# Side-chain changes in a nanobody against an OCP N-terminal domain-containing protein

The target, an OCP N-terminal domain-containing protein from Cyanobacteriota: MTFATDERTKQAVEQFRGFDVDTQLALLWFGYLDIKDKLIPANQTSAQDTAAALYDQIQAKSKEEQLQAQRDIASRADTDISRAYTALSSSAKLDVWLRLARGMENNTIIPMPSDYKLPENTKGFVDTIKSLEFEQRVDFTRSVVMEMGAK

The starting nanobody, numbered sequentially along its chain: QVQLVESGGGSVQAGGSLRLSCAASGSISSFIAVAWFRQAPGKGREGVAVIDGGPNYADAVKGRFTISQDNAKNTLYLQMNSLKPEDTAMYYCAATYPPPENGWLILESDFYYWGQGTQVTVSS

Folding the sequences together gives this model.
């Protein structure tokens, strides 16, 4: 299943899948920063309730465990948090990552280190993603996060 | 079949106010979501405000703009206060019956019905 329907967005999805887990997490964070001012939250679904419940479980952990929970989801590890993520709808999966990113901004979730630098092998992906329109960026994000979580 | 017609645009000095109206040919309360979008020259169309159970706003307009609807008049409103030159854009009324597929974001592609737009120009 894919939400990306155009060739550049599909290319970005395929490139993203090839990066290691910590690079994937960093790319999600920087991608959020690029578009956050255009986001308008919807009020509309039980998906928000299930996403909030999983986010609350992650937030309740130590900062180190919060990062590990994110790694476990992205790497599809077989943990309680990762299995709970897999059970979410695609909309709730995206909502979890929005909540995590906002938590990183306000320090309720472990923030990105201020001196972090993206690996050199991400340059082509970054060029591609910056050429996308806002809704293509959202479609990219939906496509990559729906594949995460325990098998 | 549903038609949306915007009005109330115009030119105003920075710091001024405008109220946009959007008249619907069908019952506006039947839509799952109603919204205002805007498009500045050379830019993509972006969401401004939505009612989808309750009001939500883009960060750039929070505290300055108010979205509301009057079901008896079948009209959606956008009260715009403390206008800035960067608010200059064509403003569009939009509506949809199906719930947004995203579930947590308001996207242009989730809106099926659109007006023709009304121009707002804010001079410094």
């Amino acid at each position: 299943m894919t939400f990306a329907t155009d060739e550049r967005t599909k290319q970005a999805v395929e490139q993203f899948r090839g990066f290691d887990v910590d690079t994937q997490l960093a790319l999600l964070w920087f991608g959020y920063l690029d578009i956050k001012d255009k986001l308008i939250p919807a009020n509309q679904t039980s998906a928000q309730d299930t996403a909030a419940a999983l986010y609350d479980q992650i937030q309740a952990k130590s900062k180190e465990e919060q990062l590990q929970a994110q790694r476990d989801i992205a790497s599809r590890a077989d943990t309680d948090i990762s299995r709970a993520y897999t059970a979410l709808s695609s909309s709730a999966k995206l909502d979890v990552w929005l909540r995590l990113a906002r938590g990183m901004e306000n320090n309720t979730i472990i923030p990105m280190p201020s001196d972090y630098k993206l690996p050199e092998n991400t340059k082509g992906f970054v060029d591609t993603i910056k050429s996308l329109e806002f809704e293509q960026r959202v479609d990219f994000t939906r496509s990559v996060v729906m594949e995460m979580g325990a098998k | 079949q549903v038609q949306l017609v915007e009005s109330g645009g115009g030119s105003v000095q920075a710091g001024g106010s405008l109220r946009l109206s959007c008249a619907a040919s069908g019952s506006i309360s039947s839509f799952i979501a109603v919204a205002w979008f805007r498009q500045a020259p050379g830019k993509g169309r972006e969401g401004v405000a939505v009612i989808d159970g309750g009001p939500n706003y883009a960060d750039a307009v929070k505290g300055r703009f108010t979205i509301s609807q009057d079901n008896a008049k079948n009209t959606l409103y956008l009260q715009m206060n403390s206008l800035k030159p960067e608010d200059t854009a064509m403003y569009y009324c939009a509506a949809t019956y199906p719930p947004p597929e995203n579930g947590w974001l308001i996207l242009e592609s989730d809106f099926y019905y659109w007006g023709q737009g009304t121009q707002v120009t804010v001079s410094s």

All structures and binding outcomes here were computed predictions, and none was measured in an experiment.

## Mutant 1: Ile106 to Trp

The predicted affinity for Ile106 to Trp, in the binder's CDR3, was improved. Isoleucine had rested against the target's loop residues Ile40 and Ala42. Tryptophan kept the backbone hydrogen bond to Ile40 and the Ala42 contact, while the binder's Val50 took over the packing against Ile40. The binder's Asn56 lost its hydrogen bond to the backbone of target Pro41. These exchanges did not clearly explain the gain. This mutant became the incumbent.

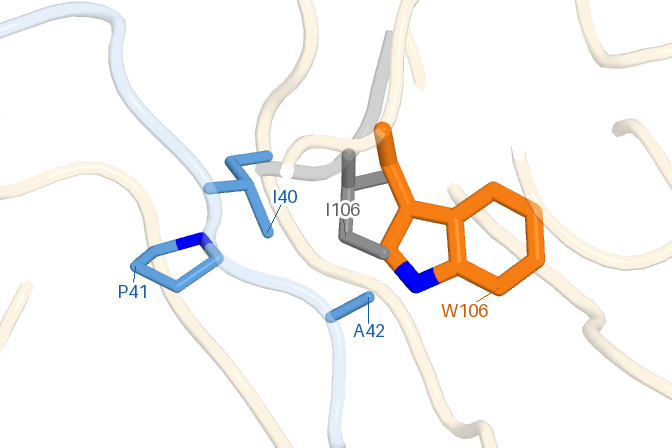
Ile106 to Trp, with the old side chain gray, the new one orange, and the target's Ile40, Pro41 and Ala42 blue. Throughout, dashed lines are the polar contacts of just the one model drawn; only those that persist from model to model count as bonds in the text.

## Mutant 2: Leu107 to Ser

The binder was changed by Leu107 to Ser in CDR3, and what followed for predicted binding was severe impairment. Leucine had lain against the target's helical residues Phe134, Glu135 and Val138. With serine, the complex could not be modelled reliably. A small polar side chain probably could not cover this largely hydrophobic patch.

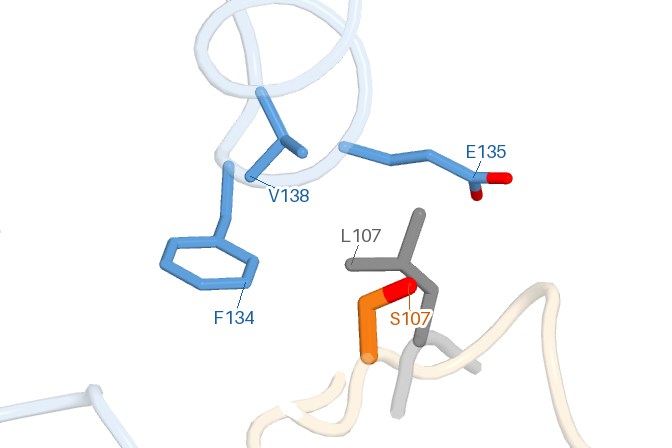
Leu107 to Ser beside the target's Phe134, Glu135 and Val138.

## Mutant 3: Asp52 to Glu, Asn102 to Thr, Leu105 to Val, Leu107 to Gly

For this mutant, the computed strength of binding shrank sharply, and no dependable placement emerged. In the incumbent, Asp52 had hydrogen-bonded to target Asn43, Asn102 had engaged target Ser91 and Arg142, and both leucines had touched target Val138. Removing the side chain at 107 was a plausible cause, given the serine result, but it was not isolated.

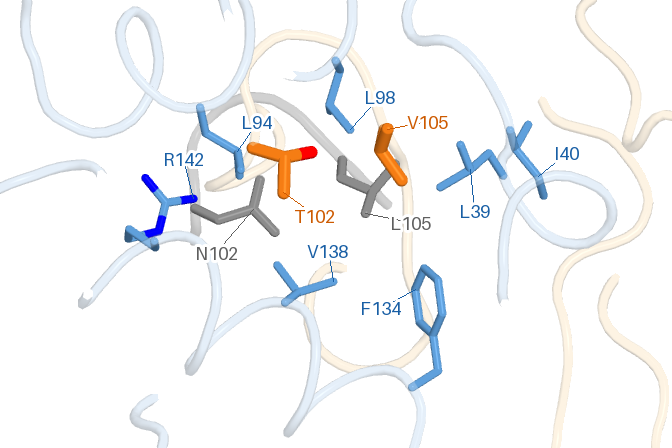
Leu105 to Val and Asn102 to Thr, with target residues including Leu39, Val138 and Arg142.

## Mutant 4: Asp52 to Asn, Leu105 to Phe, Trp106 to Phe, Leu107 to Arg

The predicted verdict on these changes was greatly reduced binding. The binder's residues 105 to 107 had bridged the target's loop around Ile40 and its helix around Val138, but the mutant's position on the target was uncertain. Arginine may have suited Leu107's hydrophobic site poorly, although any of the changes could have contributed.

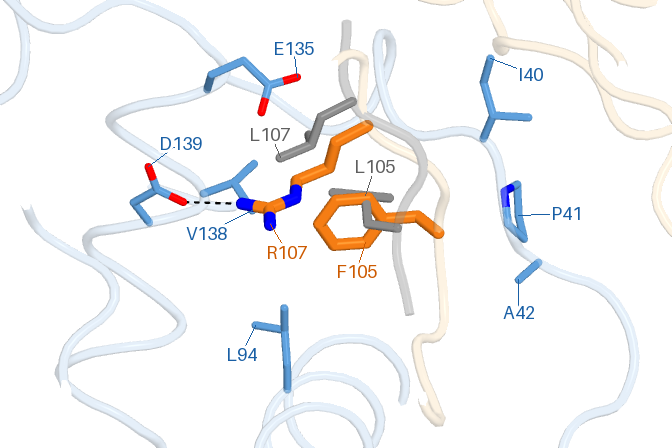
Leu105 to Phe and Leu107 to Arg, with target residues including Ile40, Leu94, Glu135 and Val138.

## Mutant 5: Trp104 to Leu

After Trp104 to Leu in CDR3, the binder was predicted to hold the target far more tightly than the incumbent did. Tryptophan had pressed against the target's helical Ser91, Leu94, Asp95 and Leu98 and hydrogen-bonded to Asp95. Leucine retained only the packing against Leu94 and Asp95 and the backbone bond to target Ala42. The shorter contact list did not explain the gain, though a smaller hydrophobic group may have fitted more easily. This mutant became the incumbent.

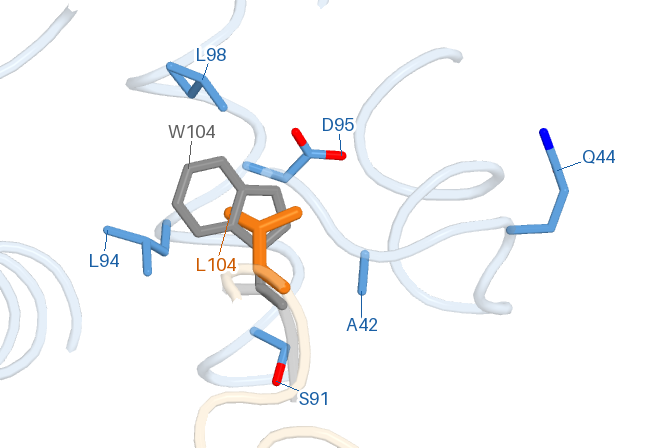
Trp104 to Leu among target residues including Ala42, Ser91, Leu94, Asp95 and Leu98.

## Mutant 6: Leu105 to Trp

Following Leu105 to Trp in CDR3, the modelled complex showed impaired binding. Leucine had touched the target's Leu39, Pro41 and Val138. Tryptophan gave up Pro41 but added Ile40, Leu94 and Leu98, while the binder's Asn56 picked up Pro41. The surroundings were hydrophobic, so the indole's bulk was a likelier problem than its chemistry.

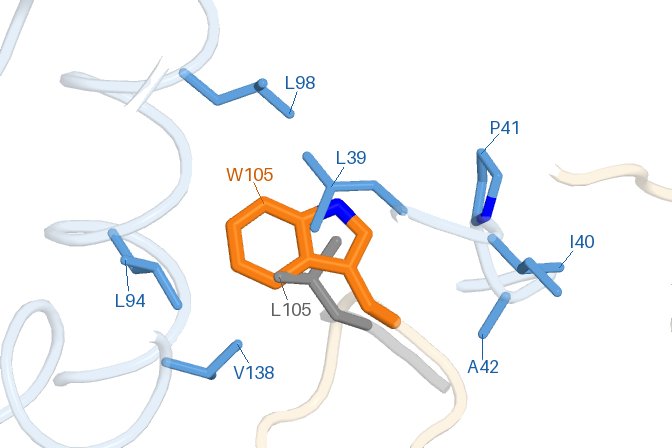
Leu105 to Trp among target residues including Leu39, Ile40, Leu94, Leu98 and Val138.

## Mutant 7: Val50 to Lys, Gly54 to Asp, Gly103 to Ile, Ser109 to Tyr

Predicted affinity for this mutant was badly compromised, and it had no trustworthy docked structure. The binder's Val50 had contacted target Ile40, Ser109 had hydrogen-bonded to target Glu135, and both glycines had only grazed the target. A charge beside Ile40 or crowding from the larger side chains could have been responsible.

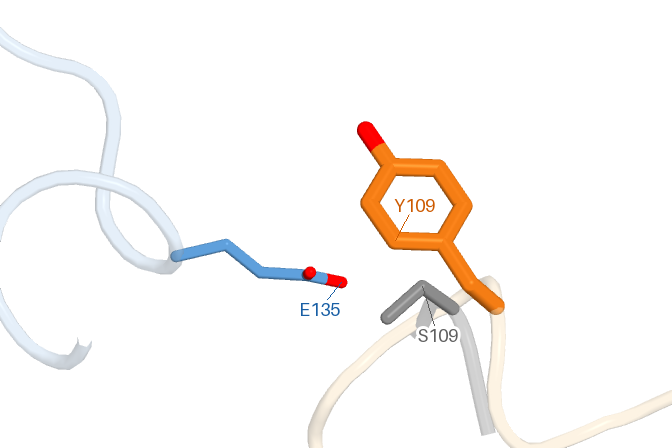
Ser109 to Tyr beside the target's Glu135, with the mutant laid onto the earlier design's pose.

## Mutant 8: Trp106 to Phe

Changing the binder's Trp106 to Phe brought a large impairment in predicted binding. Phenylalanine preserved both the backbone bond to target Ile40 and the contact with target Ala42. Elsewhere, however, the binder's Glu101 lost its salt bridge to target Arg142, and its Glu108 lost a backbone hydrogen bond to target Glu135. The larger tryptophan ring may have helped hold CDR3 in shape.

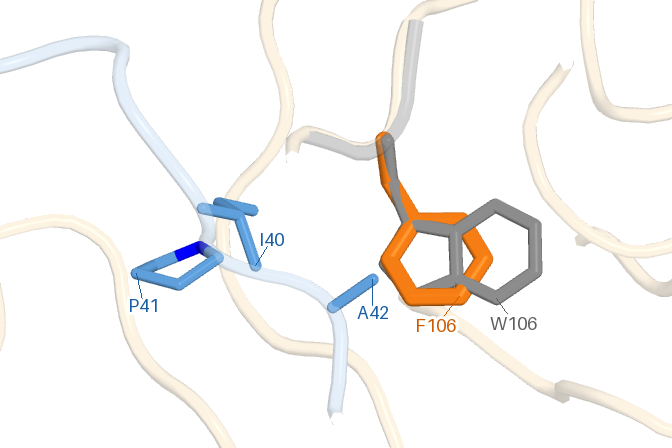
Trp106 to Phe beside the target's Ile40, Pro41 and Ala42.

## Mutant 9: Asn56 to Tyr, Glu101 to Arg, Asn102 to Glu, Leu104 to Trp

With these changes, the expected strength of binding fell steeply. The binder's Tyr56 gained a hydrogen bond to target Asn43. Arg101 forfeited the salt bridge to target Arg142, and Glu102 formed one instead, but sat near the like-charged target Asp139. Trp104 reached target Leu98 again. Restoring that tryptophan reversed an earlier large gain and probably contributed, though the charge changes may also have mattered.

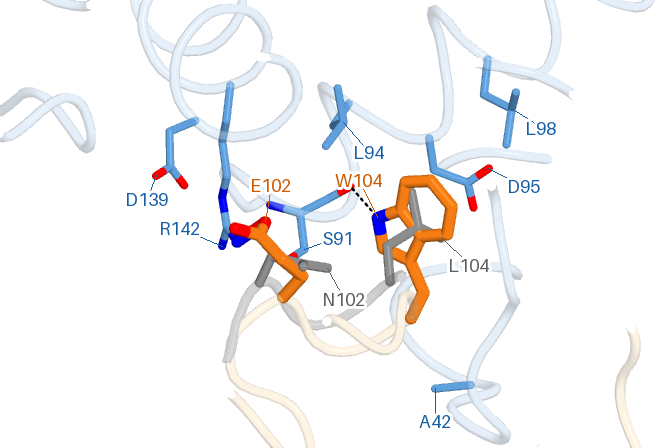
Leu104 to Trp and Asn102 to Glu, with target residues including Leu94, Leu98, Asp139 and Arg142.

## Mutant 10: Asp52 to Glu

The computed verdict on Asp52 to Glu, in CDR2, was essentially unchanged binding. Glutamate kept aspartate's contacts with target Asn43 and added a hydrogen bond from its own backbone. The binder's Asn56 gained a bond to target Pro41, while its Leu105 and Glu108 lost contacts. Either acid apparently suited this polar site, and the incumbent stayed.

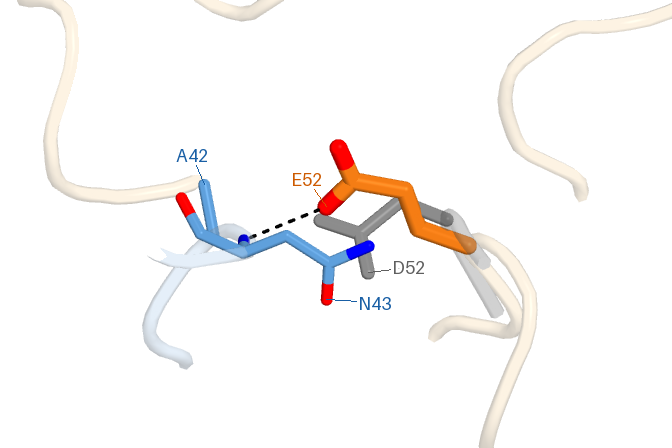
Asp52 to Glu beside the target's Ala42 and Asn43.

## Mutant 11: Tyr57 to Val, Ala58 to Val, Gly103 to Ile, Leu105 to Ile

After these changes, the binder was predicted to hold the target much more loosely than the incumbent did. Its Val57 made no stable contact, Val58 added target Lys38, and Ile103 met target Ala42. Ile105 kept target Leu39 but lost Pro41 and Val138. The binder's Pro100 also left target Ala42, and its Glu101 and Asn102 left target Arg142. Branching near the backbone may have distorted CDR3, but no single change could be blamed.

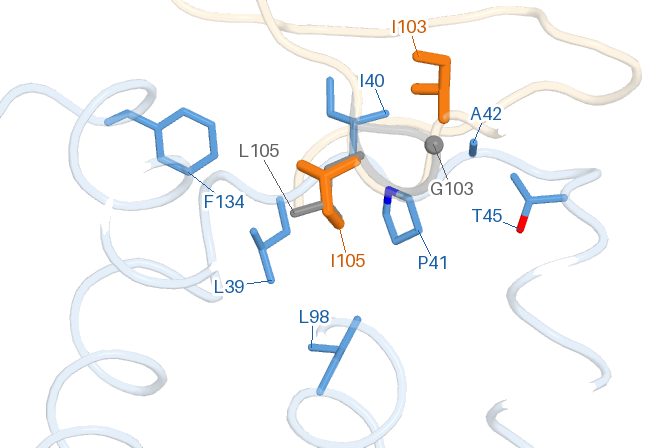
Leu105 to Ile and Gly103 to Ile, with target residues including Leu39, Pro41, Ala42 and Thr45.

## Mutant 12: Asp52 to Glu, Asn56 to His, Asp59 to His, Leu105 to Phe

Following these changes, the modelled complex showed improved binding. In CDR2, Glu52 again engaged target Asn43, and His56 turned a glancing approach into packing against target Pro41 and a hydrogen bond to Asn43. His59 kept aspartate's contacts with target Asp37 without the like-charge pairing. In CDR3, Phe105 kept target Leu39 and traded Pro41 and Val138 for Leu94.

Relieved repulsion and better loop contacts were both plausible explanations. Glu52 had been neutral alone, and the other changes were not separated. This mutant became the incumbent.

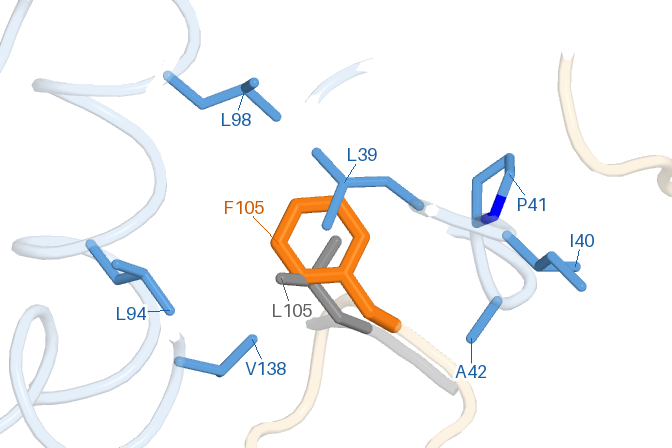
Leu105 to Phe among target residues including Leu39, Pro41, Leu94 and Val138.

## Mutant 13: Leu104 to Lys

Predicted affinity for Leu104 to Lys was severely compromised. Leucine had nestled against the target's Gln48, Leu94 and Asp95. Lysine formed a salt bridge with Asp95 but lost the other two, and the binder's Asn102 lost its backbone bond to target Ser91. The ion pair apparently could not repay the lost packing and the cost of stripping water from a charge.

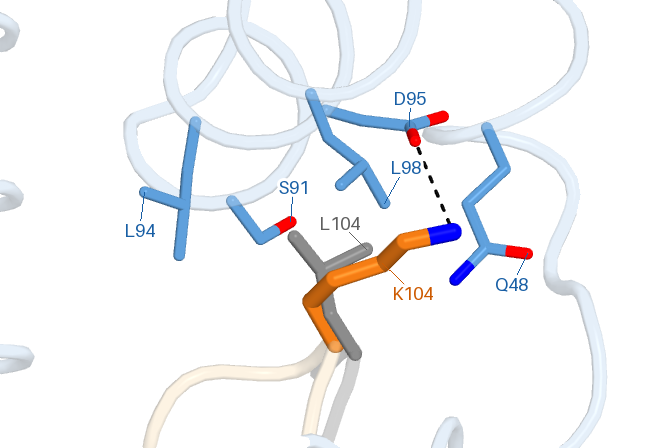
Leu104 to Lys among target residues including Gln48, Ser91, Leu94 and Asp95.

## Mutant 14: Trp106 to Leu

The binder was changed by Trp106 to Leu, and marked impairment of binding was predicted. Leucine kept the backbone bond to target Ile40 but leaned on that residue instead of Ala42. The binder's Val50 lost Ile40, and its Glu52 and His56 each lost a hydrogen bond to target Asn43. As with phenylalanine, the losses lay at other positions, suggesting that tryptophan supported the surrounding interface.

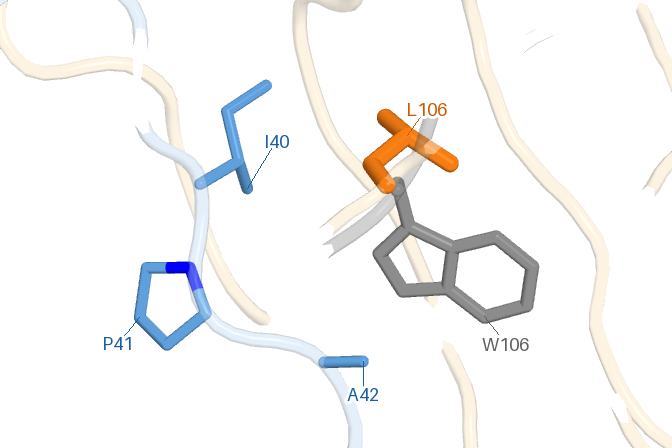
Trp106 to Leu beside the target's Ile40, Pro41 and Ala42.

## Mutant 15: Val50 to Ile, Glu52 to Ser, Asn102 to Met, Leu104 to Pro

For this mutant, the computed strength of binding dropped sharply. The binder's Ile50 still touched target Ile40, but Ser52 lost glutamate's hydrogen bonds to target Asn43. Met102 exchanged target Arg142 for Gln44, and Pro104 exchanged target Gln48 for Leu98. Lost polar contacts or proline's constraint on the backbone might have explained the drop, but their effects could not be separated.

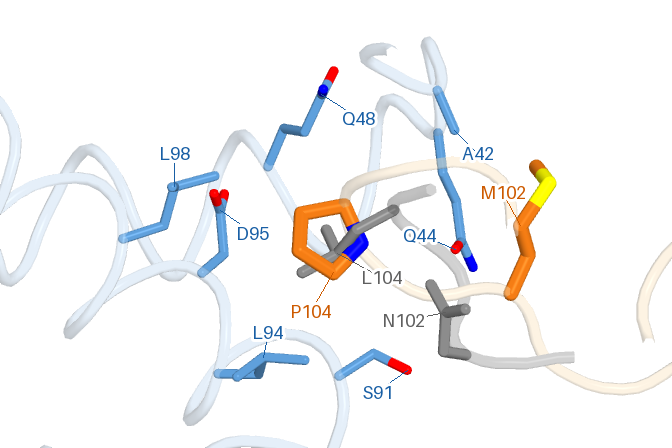
Leu104 to Pro and Asn102 to Met, with target residues including Gln44, Gln48, Leu94 and Leu98.

## Mutant 16: Phe105 to Met

The predicted verdict on Phe105 to Met was about the same binding. Methionine kept target Leu39 and swapped Leu94 for Val138, while the binder's Glu108 regained its backbone bond to target Glu135. An aromatic ring therefore seemed unnecessary at this hydrophobic site. The incumbent stayed.

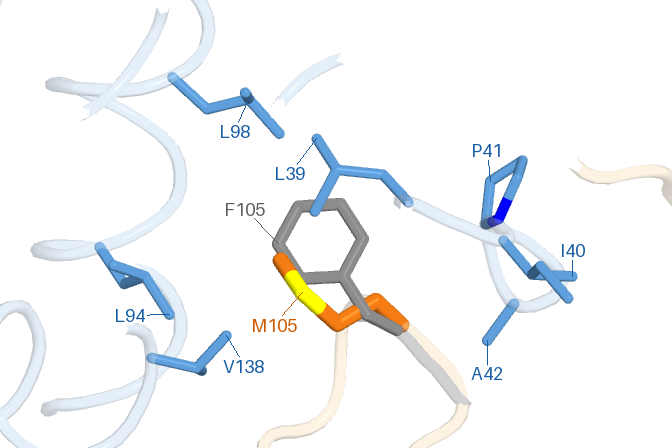
Phe105 to Met among target residues including Leu39, Leu94 and Val138.

## The final design and what the predictions favored

Mutant 12 was the best overall, with a confidently modelled interface and far better predicted binding than the start. It carried Asp52 to Glu, Asn56 to His, Asp59 to His, Trp104 to Leu, Leu105 to Phe and Ile106 to Trp.

Its sequence: QVQLVESGGGSVQAGGSLRLSCAASGSISSFIAVAWFRQAPGKGREGVAVIEGGPHYAHAVKGRFTISQDNAKNTLYLQMNSLKPEDTAMYYCAATYPPPENGLFWLESDFYYWGQGTQVTVSS

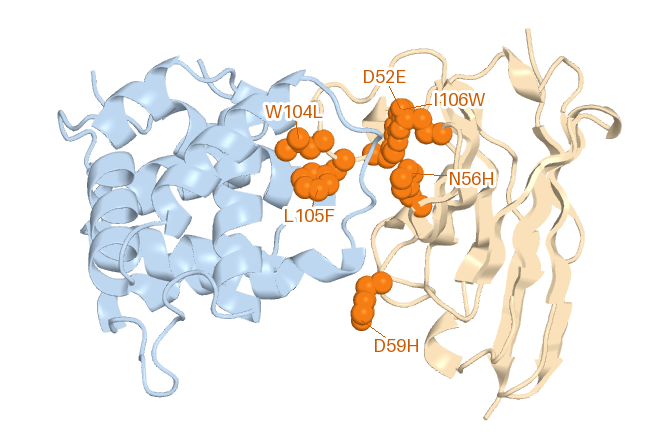
The whole final complex, with the target pale blue, the binder pale orange, and side chains that differ from the start as orange spheres.

The predictions favored an interface carried by binder residues 104 to 107, with backbone hydrogen bonds to the target's Ile40 and Ala42. Position 104 did best with leucine against target Leu94 and Asp95. Position 105 accepted phenylalanine or methionine beside target Leu39. Position 106 favored tryptophan over target Ala42, and 107 favored keeping leucine against target Phe134 and Val138.

Around that core, the best model paired the binder's Glu101 with target Arg142 and its Ser109 with target Glu135. Either acid served at binder position 52, facing target Asn43. Histidines at 56 and 59 were supported only as part of a group.

The predictions argued against tryptophan at binder positions 104 and 105, lysine at 104, smaller side chains at 106, and serine at 107, even where the change added a contact or a salt bridge.